User: The target is human ephrin type-A receptor 2: GSSGSSGEGVPFRTVSEWLESIKMQQYTEHFMAAGYTAIEKVVQMTNDDVKRIGVRLPGHQKRIAYSLLGLKDQVNTVGIPISGPSSG

The starting design is a 94-residue minibinder: NPPWWEEDEEAAAILNKLLDDVIAILDKNLPNIQIRVAIFVEIVDAVEKYGKNADAILAAAEKKVRELAKDPEAVMAELREKILEYVEKIRALP

Computed backbone of the complex, before any changes:
């Protein structure tokens, strides 16, 4: 059996999908209004950025922050194909 | 609007302590961040849903931990301690 991360998981394609997976979809508008409209932008967020867009409740901040670690790891592990090394 | 207990500073502090402890337990016992996040979200959801019902929170946590963790008994022993401590403190609030 497999003992690591599965290669069959589907990466989140939208910020809304990601927030829904952690039950924080109420914040989708906050992310969009601040310009965090794509997963590649969201993975660059810091804890301060989360607070700035209006996530004020500590429990919500922790859920989002911890989930960002998973999202960053997903991007790193899958190695999203942006053109590979063929660009020279 | 905030969840039912987050407007109370004492309740919020007790909850934050639980969440920090849960993260520490998950980080210590589980190397895969995807698994840690999945379990964490389930526990937070259970705490919000079940409030002071420790048995219900523990049952939800155990179901997810057994589904995803290689050594669920070690993880659950630590989680049980912290969840019970949390519920005791929440019930003690005036």

Where do they meet?

Expert: Two binder helices cover a mostly helical target site. Binder Ile23, Ile33, Arg36, Val37 and Phe40 surround target Tyr66, while binder Asp20 and Glu48 form salt bridges with target Lys62 and Arg63, respectively. All structures and binding changes here are computed, and none is confirmed by measurement.

User: With that design as the reference, what about proline in place of Asp20 and glycine in place of Ile23?

Expert: Predicted affinity falls sharply. In the binder's first helix, Pro20 loses the salt bridge to target Lys62, and Gly23 keeps little of the packing against target Tyr66. Both new residues tend to destabilize helices, which may add to the cost.

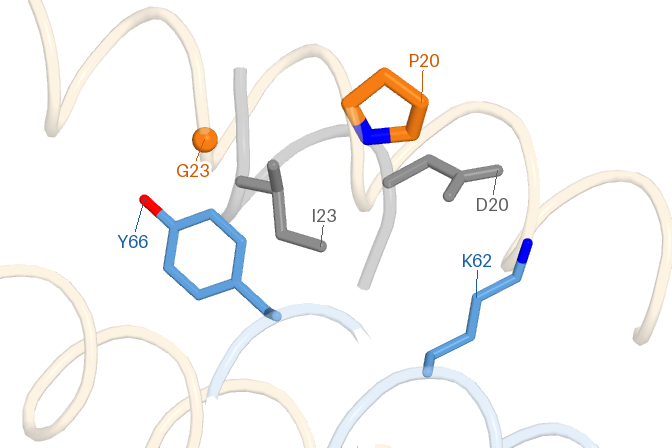
Proline in place of Asp20 and glycine in place of Ile23, with old side chains gray, new ones orange, and target Lys62 and Tyr66 blue. Throughout, dashed lines are the polar contacts of just the one model drawn; the text counts only contacts that most of the models share.

User: And tryptophan in place of Asn16, with methionine in place of Arg36?

Expert: Predicted affinity falls steeply. Asn16, in the first helix, rests against target Lys62, and Arg36, in the second, gives target Tyr66 a hydrogen bond that methionine is unlikely to reproduce. The variant cannot be placed reliably on the target, so its new contacts are unknown.

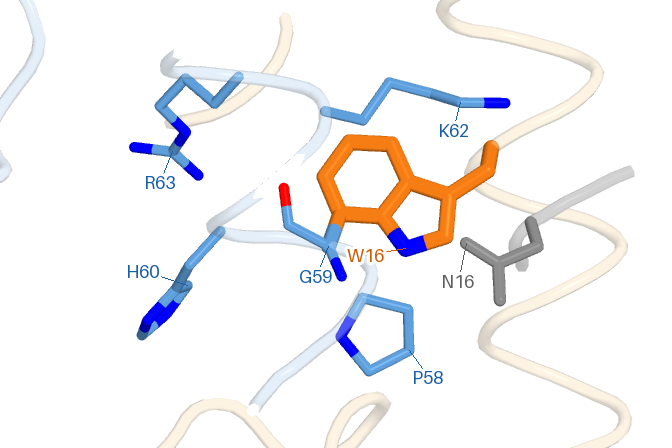
Tryptophan in place of Asn16, with target Pro58, Gly59, His60, Lys62 and Arg63.

User: What about leucine in place of Phe40 and alanine in place of Val44?

Expert: Predicted affinity rises, and this variant becomes the reference. Both second-helix side chains shrink away from target Arg63, though Leu40 still meets target Tyr66. Binder Asn16 gains a hydrogen bond to target Lys62, and binder Leu19 reaches target Gly59. Less bulk may let the helices settle better, but neither replacement is tested alone.

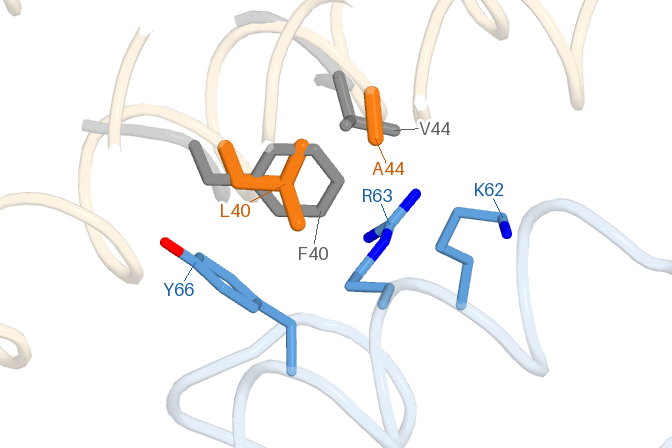
Leucine in place of Phe40 and alanine in place of Val44, with target Lys62, Arg63 and Tyr66.

User: How does tyrosine in place of Ile33 fare, with isoleucine in place of Leu40?

Expert: There is a large fall in predicted affinity. Ile33, in the second helix, lies against target Tyr66, Leu69, Gly70 and Asp73. Tyrosine keeps only Gly70 of these, instead touching target Gln74 and hydrogen bonding to target Ser67. Ile40 retains contact with target Tyr66. The new polar contacts apparently cannot repay the lost packing.

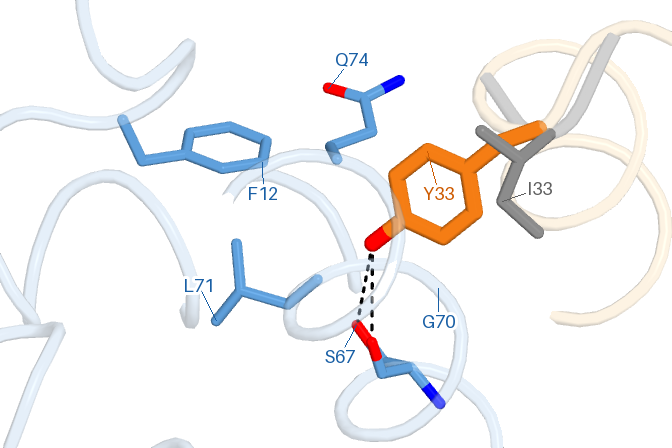
Tyrosine in place of Ile33, the old binder overlaid on the new pose, with target Phe12, Ser67, Gly70, Leu71 and Gln74.

User: And serine in place of Ile23, with threonine in place of Val37?

Expert: Predicted affinity falls far below the reference. Ser23 still touches target Tyr66 but loses Lys62, while Thr37, on the second helix, keeps target Ser67 but loses Tyr66. Small polar side chains probably make a poorer cover for that aromatic ring.

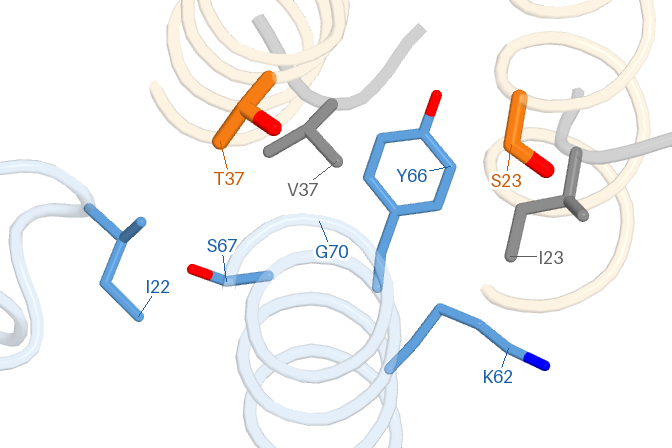
Serine in place of Ile23 and threonine in place of Val37, with target Lys62, Tyr66 and Ser67.

User: What happens with glutamine in place of Leu19 and valine in place of Ala44?

Expert: Predicted affinity falls. Leu19, in the first helix, sits against target Gly59 and Lys62, whereas polar glutamine only grazes the target. Val44 regains contact with target Arg63, but binder Glu48 loses a hydrogen bond to target His60. Either replacement could be responsible.

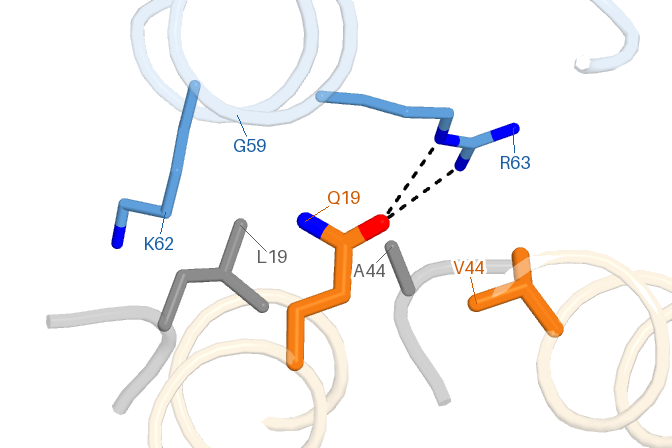
Glutamine in place of Leu19 and valine in place of Ala44, with target Gly59, Lys62 and Arg63.

User: What about glutamine in place of Glu6 and phenylalanine in place of Leu40?

Expert: Predicted affinity rises, making this the reference. Loop residue 6 contacts target Leu57 either way. Where leucine reaches only target Tyr66, phenylalanine also spans Lys62 and Arg63, plausibly lying along their hydrocarbon stems. This hints that the earlier gain owes more to Ala44 than to Leu40, though the paired replacements leave that open.

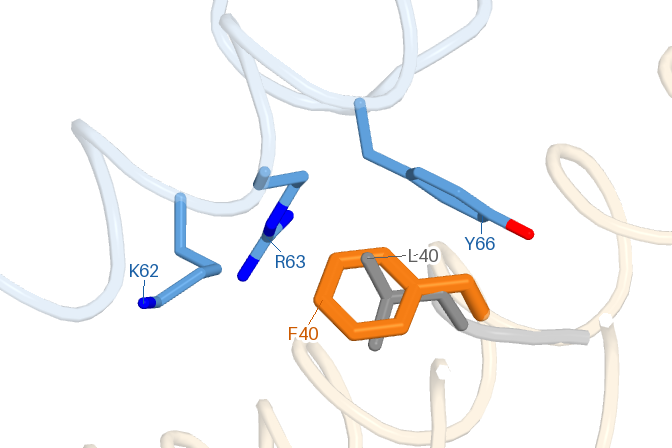
Phenylalanine in place of Leu40, with target Lys62, Arg63 and Tyr66.

User: And threonine in place of Leu15, with isoleucine in place of Arg36?

Expert: Predicted affinity falls a long way. First-helix position 15 gives up only a faint contact with target Gly59. Ile36 still touches target Tyr66 but cannot hydrogen bond to it, and that tyrosine also loses its bond to binder Asp27 and its packing with binder Phe40. Disruption there is the likelier cause.

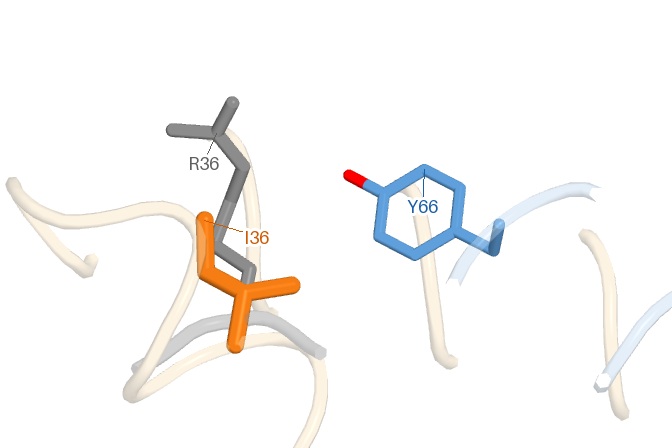
Isoleucine in place of Arg36, with target Tyr66.

User: How about glycine in place of Ala12 and glutamate in place of Asp27?

Expert: Predicted affinity holds about level, so the reference stays. Both sit in the first helix. Position 12 skims target Pro58 before and after, while the longer Glu27 drops the hydrogen bond to target Tyr66, suggesting that this bond is dispensable.

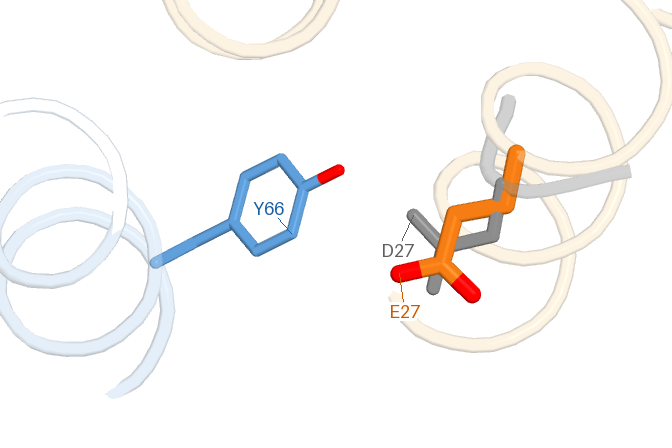
Glutamate in place of Asp27, with target Tyr66.

User: What follows from glutamate in place of Ile33 and lysine in place of Glu48?

Expert: Predicted affinity falls heavily, and no dependable bound structure emerges. The old contacts suggest why. Glutamate would bring charge to the patch around target Tyr66 and Leu69, while lysine would reverse the second-helix charge that pairs with target Arg63.

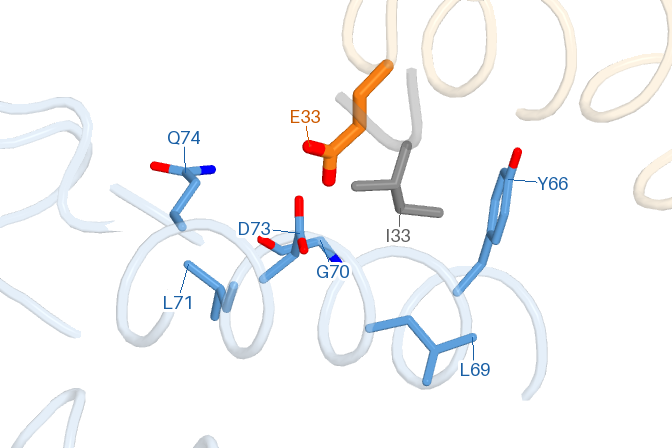
Glutamate in place of Ile33, with target Tyr66, Leu69, Gly70 and Asp73.

User: And methionine in place of Ala12, with tyrosine in place of Arg36?

Expert: The result is a steep fall in predicted affinity. Met12 makes fuller contact with target Pro58, but Tyr36 has no stable partner, leaving target Tyr66 without arginine's hydrogen bond and packing. Binder Asp27 and Ile33 lose their hold on that tyrosine too, which probably outweighs any gain from methionine.

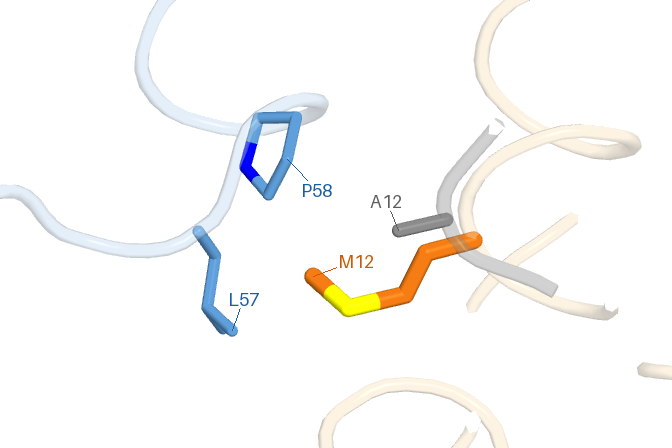
Methionine in place of Ala12, with target Leu57 and Pro58.

User: What about alanine in place of Pro3 and glutamate in place of Asp27?

Expert: Predicted affinity rises, and both replacements enter the reference. In the loop, Ala3 brushes target Leu57 and His60, where proline has no lasting contact in the previous reference. Glu27 again gives up the bond to target Tyr66, and binder Ile33 loses target Gly70. These contacts do not explain the gain.

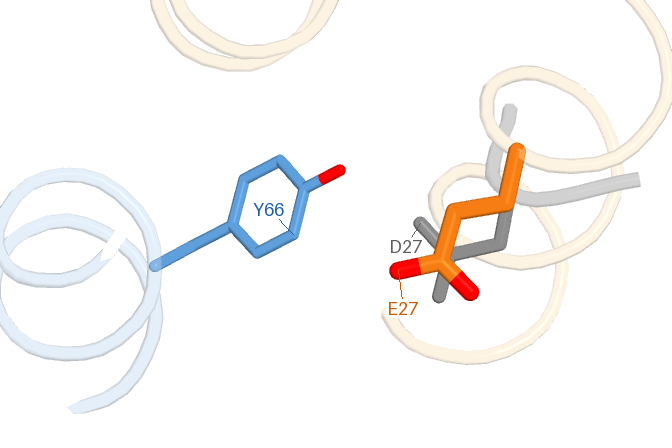
Glutamate in place of Asp27, with target Tyr66.

User: How does phenylalanine in place of Ile23 fare, with alanine in place of Asp45?

Expert: Predicted affinity is essentially unchanged, and the reference stands. Phe23 keeps target Tyr66 and trades Lys62 for Leu69. Ala45, in the second helix, loses salt bridges to target Lys23 and Arg63. Binder Arg36 and Val37 leave target Tyr66, but binder Asp20 gains a hydrogen bond to it, so gains and losses may cancel.

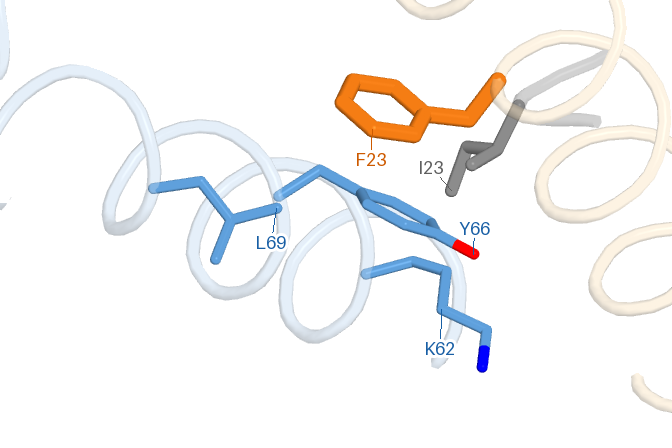
Phenylalanine in place of Ile23, with target Lys62, Tyr66 and Leu69.

User: And methionine in place of Gln6, with leucine in place of Ala44?

Expert: Predicted affinity falls sharply. In the reference, Gln6 lies against target Leu57 and hydrogen bonds to the backbone of target Gly59; methionine loses the bond and most of the packing. Leu44 presses on target Arg63, while the links from binder Asp45 to that arginine and from binder Glu48 to target His60 break. Bulk at 44 may disturb these polar pairs.

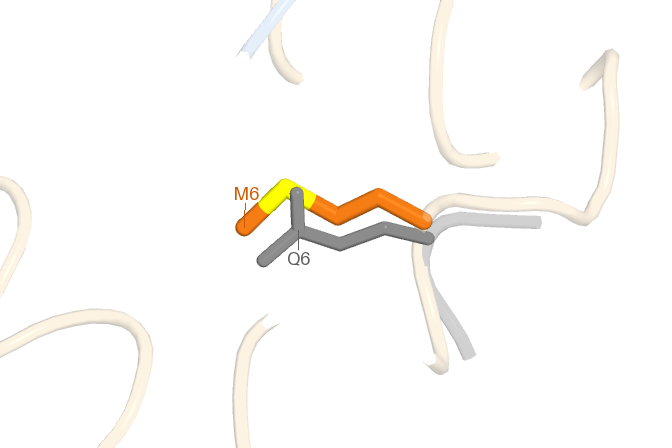
Methionine in place of Gln6, the old binder overlaid on the new pose, with no target residue near enough to draw.

User: What about leucine in place of Ile23 and lysine in place of Ile33?

Expert: Predicted affinity falls by a wide margin. Leu23 keeps target Tyr66 but loses Lys62. Lys33 touches target Gly70 and Asp73 but leaves Tyr66 and Leu69, and binder Gln34 loses its bond to the backbone of target Gly70. Again, position 33 seems to need a compact nonpolar side chain.

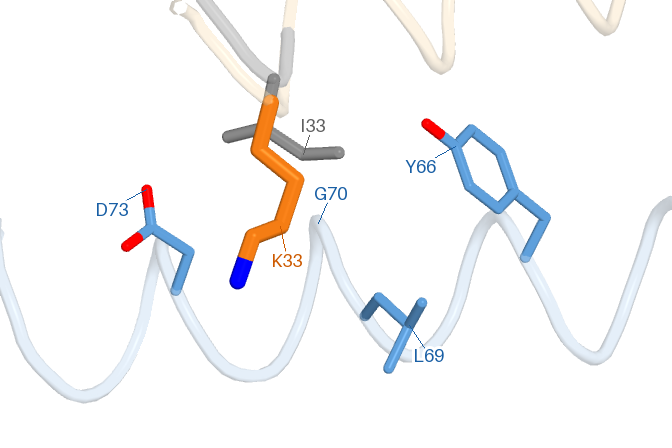
Lysine in place of Ile33, with target Tyr66, Leu69, Gly70 and Asp73.

User: And glutamate in place of Arg36, with tyrosine in place of Val41?

Expert: Predicted affinity falls greatly, and the modelled placement is too uncertain to give contacts. Glutamate may be too short to reproduce arginine's hold on target Tyr66, and tyrosine may crowd the spot where second-helix Val41 meets target Ile22 and Arg63.

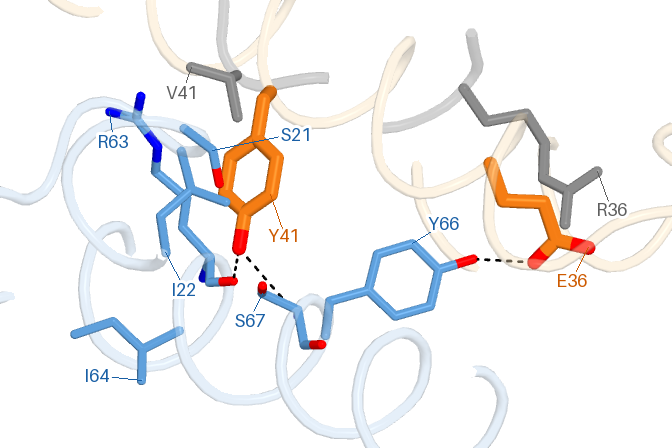
Glutamate in place of Arg36 and tyrosine in place of Val41, with target Ile22, Arg63, Tyr66 and their neighbours.

User: Which design comes out best?

Expert: The best predicted design is: NPAWWQEDEEAAAILNKLLDDVIAILEKNLPNIQIRVAIFVEIADAVEKYGKNADAILAAAEKKVRELAKDPEAVMAELREKILEYVEKIRALP

It carries alanine in place of Pro3, glutamine in place of Glu6, glutamate in place of Asp27 and alanine in place of Val44, with Phe40 restored. Its predicted affinity is far above the starting design's, and its interface is modelled with confidence.

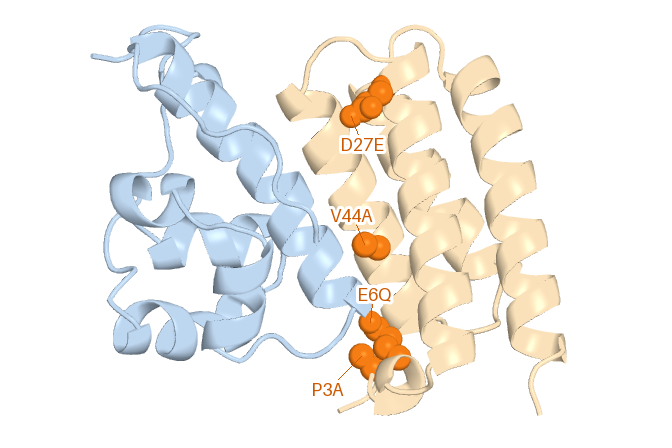
The whole final complex, with the target pale blue, the binder pale orange and side chains that differ from the start as orange spheres.

User: What does this target want from a binder?

Expert: The predictions favor a nonpolar cover around target Tyr66, built from binder Ile23, Ile33, Val37 and Phe40, with Arg36 supplying a hydrogen bond. Binder Leu19 and Val41 extend the packing, and Gln6 and Gln34 bond to the target backbone. Acidic binder residues at 20, 42, 45 and 48 complement target Lys62, Lys23 and Arg63, and a small residue at 44 appears to leave room for the neighbouring polar contacts.

Because replacements come in pairs, individual preferences remain inferences. Still, the predictions argue against charge or a bulky ring at 33, small polar residues in the nonpolar cover, bulk at 44, positive charge at 48 and helix breakers at 20 and 23. Every variant that replaces Arg36 has much lower predicted affinity, so they favor keeping arginine there.